# Thioredoxin and a Small Helical Binder: Reading the Interface

The target is thioredoxin, from a eukaryote.

Target sequence: MSVIHIKSAAEFDTYLSKGKCAVDFTAVWCGPCQFIGPKFDALSKKYTTIQFLKVDVDEVAEIAERLAISAMPTFCFFDNGQQSVSQLVGANEKELDRKLTELESS

Starting binder sequence: SPEQVREVKDLIVEVILKFWAGYPDKELYRIVDEIVEKFKKLSPEDQAEIIAYLERIIRLAPPNPGFIELMKELLRRVKAAQ

This is the structural model for those sequences.
């Protein structure tokens, strides 16, 4: 599956209504975000039942504000719009993989 | 202008990426000086946009003390140049 780059809050809400989503909150200026981003992309091929979304906080600041994102990178996990798995703060690939397994099984 | 704001934001991204790449302060502050000089030439509205951008970077920053220090110093310098 390809990773979807979110361009609006409306688009984001539409994807969240359609099953399981993993969201990477990122920015071009965030060094750790750039390190973990390719790993998030690779994991999208492992967890084919999850929609992988990227939100650039400079392009669509409204979403990060709405979710009270306070440090980057942050990964959020949704099941039909509900955060059933707790968010991950920080560029930790091992924890990202573990939370994706949890989301897939929930 | 949108083009001038983009130019300043591109320099901000450049200094940030060089910070993460481990460049020495001397090289980083050469770019900081260029950012400040171009910032001075912006309209007050465009200056406010750059300041808001820097403030957002600081608010959302990875918790790296050196990165946060660099961004706060850049913010201080552009505010001083208004």
């Amino acid at each position: 599956m390809s990773v979807i780059h979110i361009k609006s809050a409306a688009e984001f809400d539409t994807y969240l209504s359609k099953g399981k989503c993993a969201v990477d909150f990122t920015a071009v200026w965030c060094g750790p975000c750039q390190f973990i981003g390719p790993k998030f992309d690779a994991l999208s091929k492992k967890y084919t039942t999850i929609q992988f979304l990227k939100v650039d906080v400079d392009e669509v600041a409204e979403i990060a504000e709405r979710l009270a994102i306070s440090a980057m990178p942050t990964f959020c996990f949704f099941d039909n719009g509900q955060q059933s798995v707790s968010q991950l703060v920080g560029a930790n690939e091992k924890e990202l993989d573990r939370k994706l397994t949890e989301l897939e099984s929930s | 202008s949108p083009e001038q704001v983009r130019e300043v934001k591109d320099l901000i991204v450049e200094v940030i990426l060089k910070f993460w790449a481990g460049y020495p302060d001397k090289e980083l502050y050469r770019i900081v000086d260029e950012i400040v000089e171009k910032f001075k030439k912006l309209s007050p509205e465009d200056q406010a946009e750059i300041i808001a951008y820097l403030e957002r970077i600081i608010r959302l920053a990875p918790p790296n003390p050196g990165f946060i220090e660099l961004m706060k110093e850049l913010l201080r310098r552009v505010k001083a140049a208004q």

Structures and outcomes alike are computed, not measured: a model predicts each interface and judges from it how binding should change.

## Helices 1 and 4, near the target's W29

The starting design is the first baseline. A candidate carries three mutations at once: P2->E and A21->K, both on helix 1 where the binder makes no steady contact with the target, and F67->L on helix 4, where F67 packs against the target's W29. Does the trio help or hurt?

It is a better predicted binder, so E2, K21 and L67 all enter the baseline. E2 and K21 still make no steady contact, and L67 loses its hold on W29. Elsewhere the binder's V13, L17 and A61 now pack on W29, while its L60 no longer does. The three mutations arrive together, so the contacts cannot say which one brings the gain.

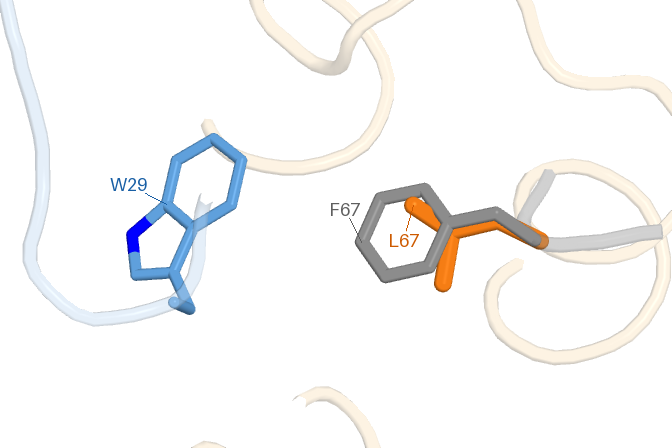
Close-up of F67->L, with the old side chain in gray, the new one in orange and the target's W29 in blue. These views use one predicted model apiece and draw its polar contacts as dashes; the text counts only contacts that most of the models share.

## Helix 3 and the loop after it

The next candidate combines I57->V, L60->E and P62->K. On helix 3, I57 packs on the target's W29, while L60 packs on V57, I69 and S70 and shares a backbone-to-backbone hydrogen bond with M72. In the following loop, P62 rests on C30 and P32. What should happen when two of these three nonpolar residues become charged?

The combination is predicted to be strongly damaging, and the baseline stays as it was. The model cannot place this variant reliably, so its new contacts can't be read. A likely reason is that charge suits a largely nonpolar surface poorly, though the three mutations are not separated.

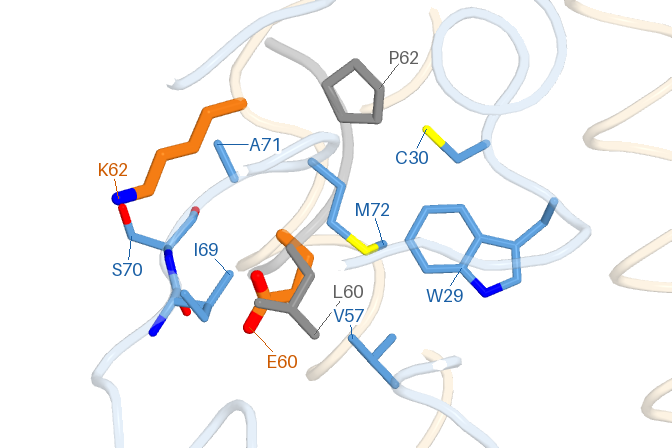
Close-up of L60->E and P62->K laid onto the earlier design's pose, with the target's W29, C30, V57, I69, S70, A71 and M72.

Now P62 changes to another nonpolar residue, P62->I, alongside V13->A on helix 1 and Y53->K on helix 3. V13 packs on the target's V28 and W29, Y53 only grazes W29 and D58, and P62 sits against C30 and P32. Is isoleucine an easier substitute in this company?

The modelled interface deteriorates badly, and the candidate is set aside. Again the prediction is too uncertain to show what replaces the old contacts. The smaller alanine may give up nonpolar contact at position 13, but nothing here isolates that from the other two mutations.

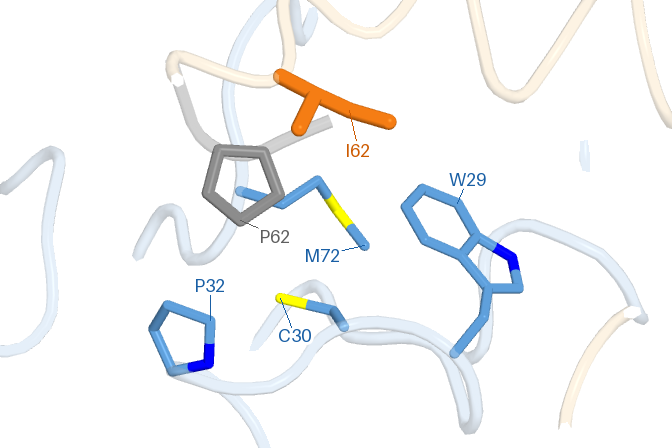
Close-up of P62->I, with the target's W29, C30, P32 and M72.

Another candidate stays entirely on helix 3: R56->I, I57->T and L60->Q. R56 forms a salt bridge with the target's D58, I57 packs on W29, and L60 covers V57, I69 and S70 while its backbone bonds to that of M72. Can the helix absorb all three?

This is expected to reduce affinity greatly, and the baseline is unchanged. No trustworthy placement emerges. Isoleucine cannot form a salt bridge, and glutamine is more polar than leucine; either could contribute, but the group can't be divided.

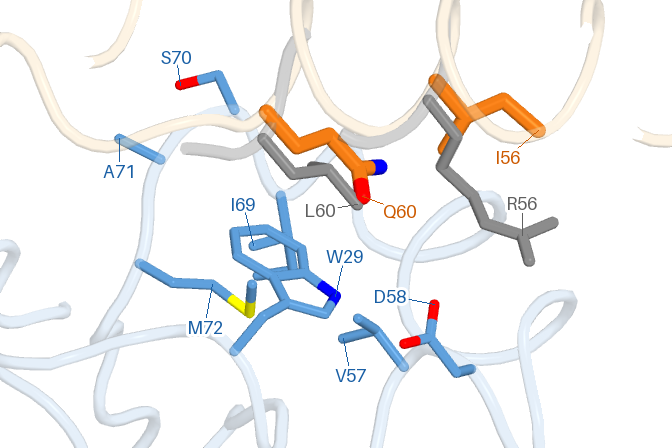
Close-up of L60->Q and R56->I laid onto the earlier design's pose, with the target's W29, V57, D58, I69, S70, A71 and M72.

What if L60 changes alone, and gently? L60->M swaps one nonpolar side chain for another at the position that packs on the target's V57, I69 and S70 and holds the backbone hydrogen bond with M72.

Even so, it is a far poorer predicted binder, and L60 stays. M60 packs on V57, I69 and M72 and keeps the backbone bond, while the binder's A61 loses its contact with W29. Those shifts look small beside the predicted loss. Methionine's more flexible chain may fit less well, but the contacts alone don't settle it.

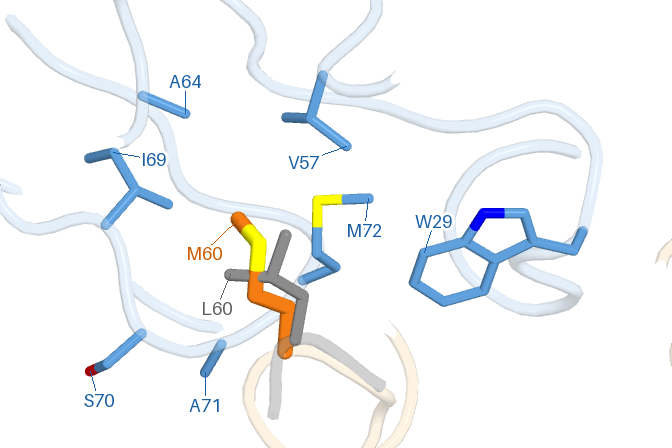
Close-up of L60->M, with the target's W29, V57, A64, I69, S70, A71 and M72.

## Helix 1 against the active-site loop

I16, on helix 1, packs on the target's W29. The mutation I16->A trims it to a much smaller side chain. Does less bulk mean less binding?

The candidate is expected to enhance affinity, and A16 joins the baseline. A16 still packs on W29, and the binder's L60 now reaches W29 too, although A61 lets go of it. Perhaps the smaller residue leaves room for its neighbors to settle around the target's tryptophan.

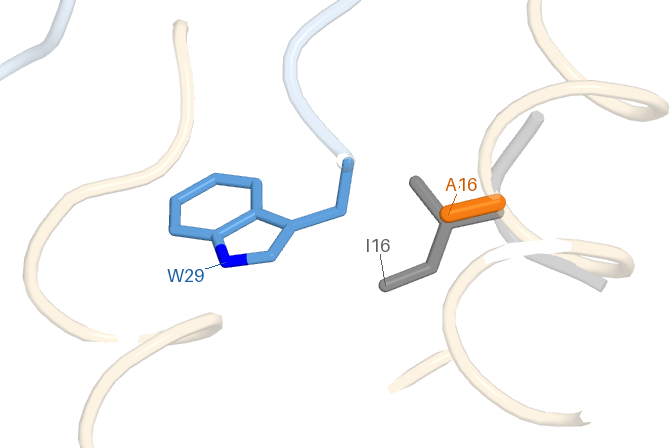
Close-up of I16->A, with the target's W29.

The next candidate pairs two conservative changes on helix 1, L17->I and W20->F, with R59->H on helix 3. L17 packs on the target's W29, W20 packs on G31 and P32, and R59 merely brushes S70. Are such close relatives interchangeable?

Together they are predicted to be severely damaging, so none is kept. Yet I17 still packs on W29, F20 touches C30 as well as G31 and P32, and H59 skims I69 and S70. The listed contacts look almost as good as before and do not explain the result.

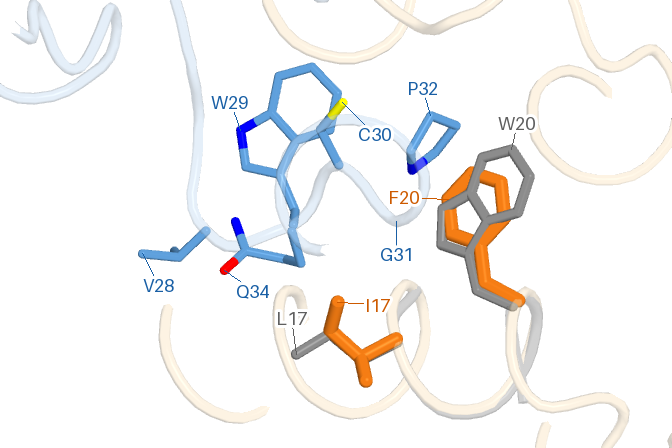
Close-up of W20->F and L17->I, with the target's V28, W29, C30, G31, P32 and Q34.

Consider W20 alone, then. It packs on the target's G31 and P32, and W20->M replaces the aromatic ring with a flexible, nonpolar chain. Is the ring needed?

The mutation is expected to hurt a great deal, and W20 remains. The model gives no dependable placement for M20, so there are no new contacts to explain the drop. One inference is that methionine offers neither an aromatic ring nor a strongly polar group here.

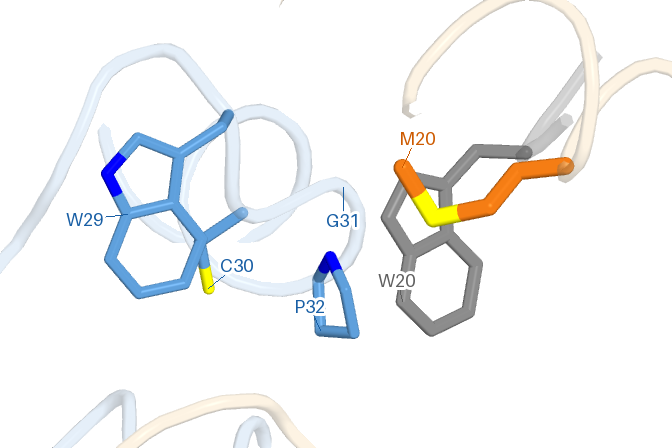
Close-up of W20->M, with the target's W29, C30, G31 and P32.

## Helix 4, and the outer part of helix 3

Position 67 on helix 4 currently holds a leucine with no steady contact to the target. L67->F puts back the phenylalanine of the starting design. Is that a step backward?

No: the modelled interface improves, and F67 enters the baseline beside E2, A16 and K21. F67 packs on the target's W29, and contact between two aromatic residues is a plausible reason. It also suggests that the first candidate's gain may not have come from its leucine, although position 16 has changed since then.

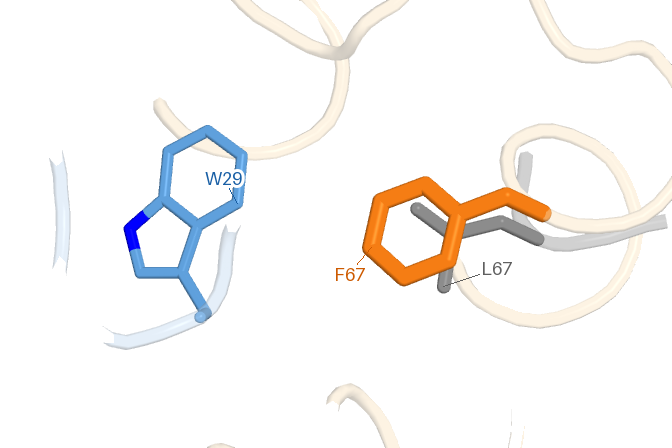
Close-up of L67->F, with the target's W29.

R59 on helix 3 makes only glancing contact with the target's S70. What does R59->K do, keeping the positive charge but changing the group that carries it?

It is predicted to be tolerated, with affinity about level, and the baseline keeps R59. K59 still just skims S70. Nearby, the binder's R56 gains a hydrogen bond to the backbone of the target's V57, packing on its A61 and a salt bridge with its E65, yet no overall gain is predicted. The retained charge and slight contact fit a neutral result.

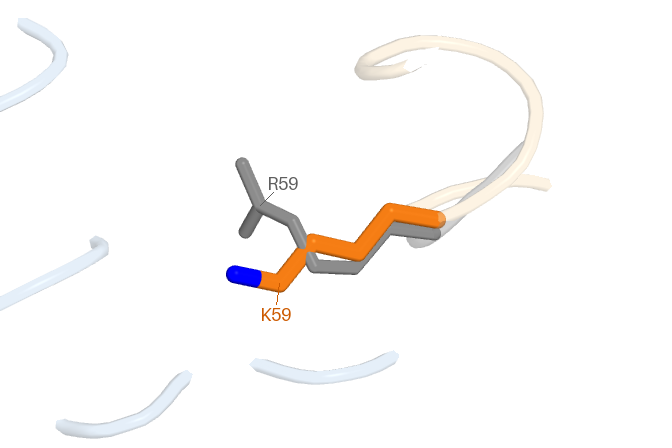
Close-up of R59->K, with no target residue close enough to be drawn.

I57 packs on the target's W29 from helix 3. How much does I57->V, a slightly smaller nonpolar side chain, matter when tried alone?

Hardly at all, by prediction: the two versions are close to equal, and I57 stays. V57 in the binder still packs on W29, so it probably preserves enough nonpolar contact.

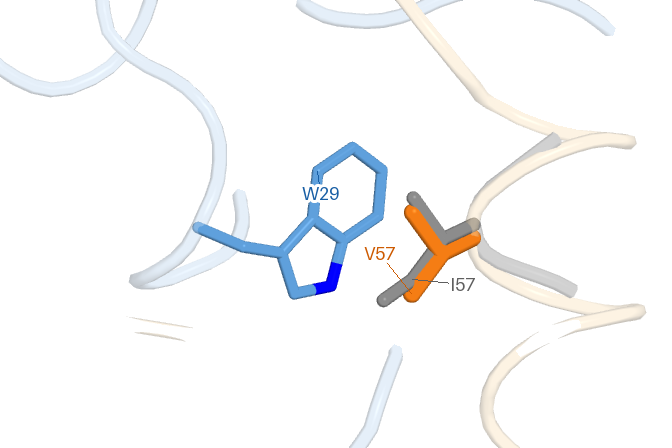
Close-up of I57->V, with the target's W29.

R56 forms a salt bridge with the target's D58. R56->H keeps a polar side chain but gives up arginine's dependable positive charge. Does the site insist on arginine?

Apparently not; the change is predicted to be tolerated, and R56 is retained. H56 packs on the target's V57 and hydrogen-bonds to D58. The binder's Y53 also gains a hydrogen bond to D58 while losing its packing on W29. A polar partner for D58 may be enough.

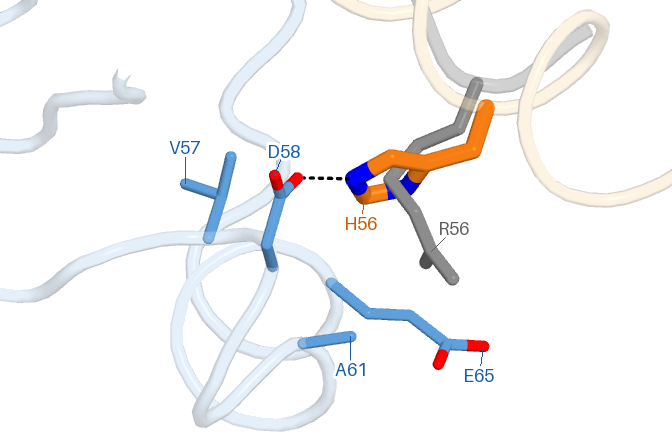
Close-up of R56->H, with the target's V57, D58, A61 and E65.

## Position 20, facing G31 and P32

In the present baseline, W20 packs on the target's G31 and P32, and its side chain hydrogen-bonds to the backbone of W29. W20->D is a drastic swap, from a large aromatic residue to a small, acidic one. How costly is it?

Surprisingly, the prediction shows no clear change, and W20 stays in the baseline. D20 packs only on G31, so the reduced contacts do not explain why the mutation is tolerated. Aspartate is at least comfortable beside water, which may soften the loss.

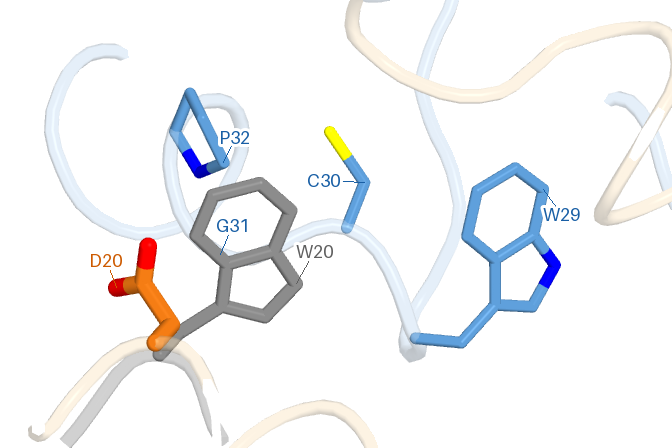
Close-up of W20->D, with the target's W29, C30, G31 and P32.

If aspartate is acceptable there, is valine? W20->V gives up the same packing on G31 and P32 and the same hydrogen bond to W29's backbone, but installs a small nonpolar side chain.

This time the candidate is a far poorer predicted binder. V20 makes no steady contact with the target. Like methionine, valine supplies neither a ring nor a strongly polar group, which may be why it fares worse than aspartate.

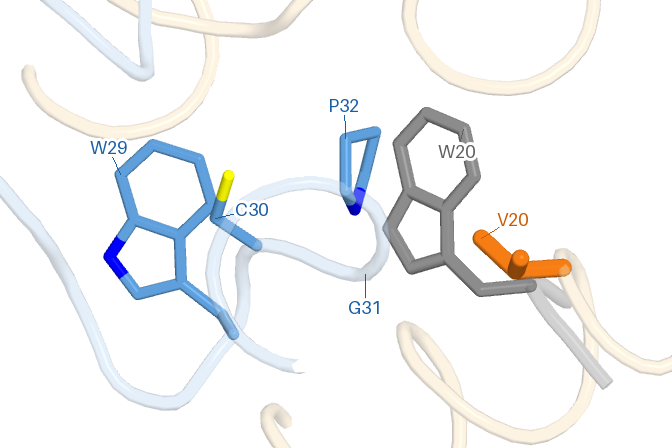
Close-up of W20->V, with the target's W29, C30, G31 and P32.

## The loop, helix 3 and helix 1 together

A new candidate enlarges the loop residue with P62->W and adds Y53->I and I57->M on helix 3. Y53 and I57 both pack on the target's W29, and P62 packs on C30, P32 and M72. Could a big aromatic residue strengthen the loop?

The set is predicted to be highly damaging and is not carried forward. W62 packs on the target's V89 and G90 instead, I53 has no steady contact, and M57 stays on W29. The binder's A61 gains contact with W29, but L60 and F67 lose theirs and W20 loses its hydrogen bond there. Tryptophan's bulk may disturb the fit, though the mutations remain entangled.

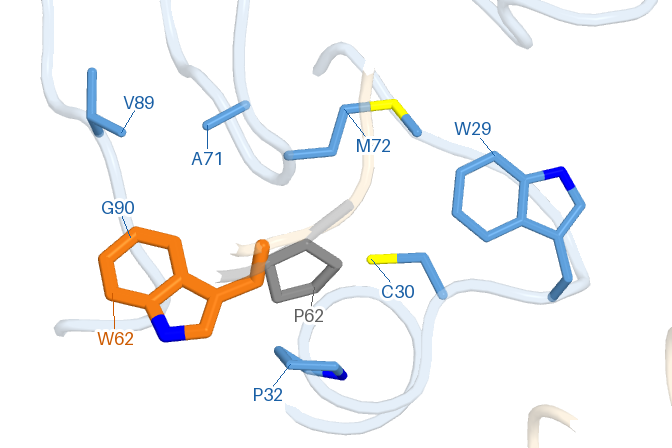
Close-up of P62->W, with the target's W29, C30, P32, A71, M72, V89 and G90.

R59 again, which barely meets the target's S70: does R59->N, which removes the positive charge, change the picture?

Predicted affinity holds about steady, and the baseline keeps its arginine. N59 still touches S70 only lightly, while the binder's R56 picks up a hydrogen bond to V57's backbone and a salt bridge with the target's E65. With so little contact at position 59, its charge probably counts for little.

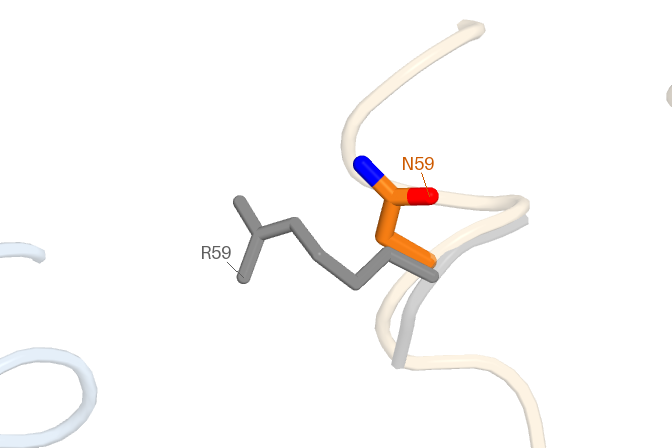
Close-up of R59->N, with no target residue close enough to be drawn.

What if polarity arrives at three places: L17->Q on helix 1, L60->K on helix 3 and F67->Y on helix 4? L17 and F67 pack on the target's W29; L60 packs on W29, V57, I69 and S70 and keeps its backbone hydrogen bond with M72.

The modelled interface deteriorates sharply, and all three are dropped. The variant has no reliable predicted placement. Adding charge and polarity to nonpolar contacts is a reasonable explanation, but not one that can be pinned to a single residue.

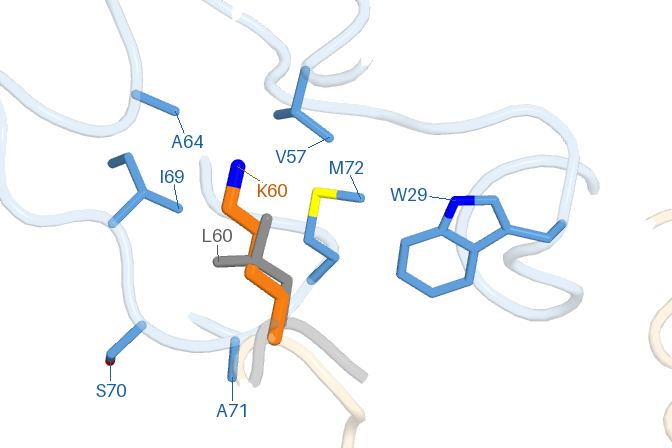
Close-up of L60->K laid onto the earlier design's pose, with the target's W29, V57, A64, I69, S70, A71 and M72.

Finally, consider A16->V and W20->Q on helix 1 with P62->Y in the loop. A16 packs on the target's W29; W20 packs on G31 and P32 and hydrogen-bonds to W29's backbone; P62 covers C30, P32 and M72. Do these replacements work together?

They are expected to hurt severely, leaving the baseline intact. V16 still packs on W29, but Q20 only grazes W29 and G31, and Y62 has just a light touch on M72. The binder's L17 and F67 also lose W29. The broad loss of contact fits the poorer prediction, without identifying a main cause.

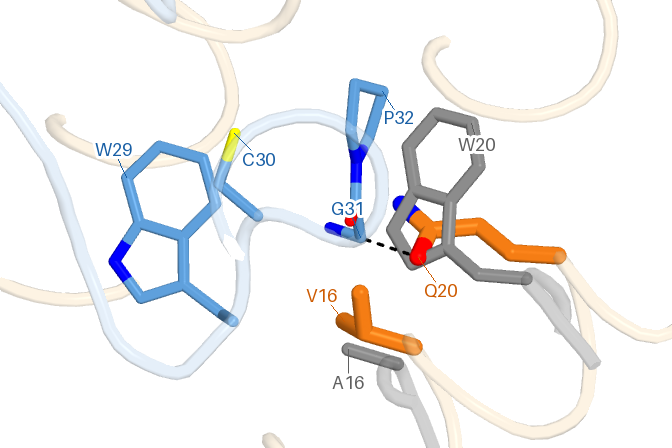
Close-up of W20->Q and A16->V, with the target's W29, C30, G31 and P32.

## The design that remains

The overall best is the candidate that brought back F67. It differs from the starting design by P2->E, I16->A and A21->K, and is a far better predicted binder than that design.

Final binder sequence: SEEQVREVKDLIVEVALKFWKGYPDKELYRIVDEIVEKFKKLSPEDQAEIIAYLERIIRLAPPNPGFIELMKELLRRVKAAQ

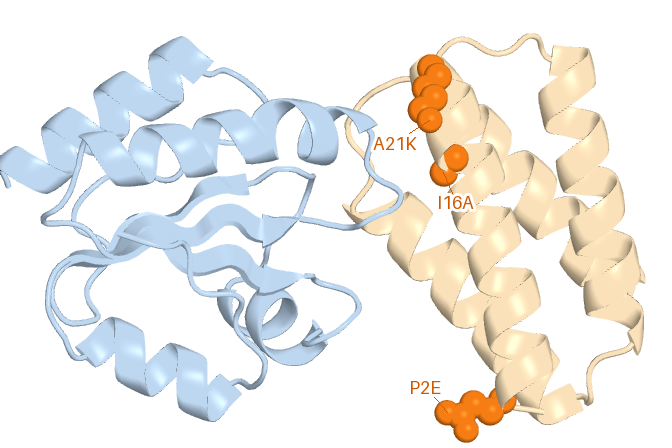
The whole final complex, with the target in pale blue, the binder in pale orange and the side chains that differ from the start as orange spheres.

## What thioredoxin wants from this binder

The predictions favor a nonpolar cluster around the target's W29. Leucine at 60 is the firmest requirement: even methionine alone is damaging, and the glutamate, glutamine and lysine variants all fail in combinations. At 67, phenylalanine is favored over leucine in the later baseline; tyrosine was tried only in a failing group. At 16, small alanine beats isoleucine, so filling more space is not always better.

At 20, keep tryptophan, and avoid methionine and valine. Aspartate is tolerated, an exception that the contacts do not explain, while phenylalanine and glutamine remain unresolved because they came with other mutations. Proline at 62 is the cautious choice: lysine, isoleucine, tryptophan and tyrosine all appear in failing candidates, but never alone. The same doubt covers changes at V13, L17 and Y53.

Some positions are more forgiving. I57 accepts valine, R56 accepts histidine while still engaging the target's D58, and R59 accepts lysine or asparagine. E2 and K21 belong to the best design, but their separate contributions are unknown.

The broader lesson is to protect the nonpolar contacts around W29, V57 and I69, keep a polar partner near D58, and avoid putting charge at position 60. Counting contacts is not enough, since some variants keep most of them and are still predicted to bind poorly.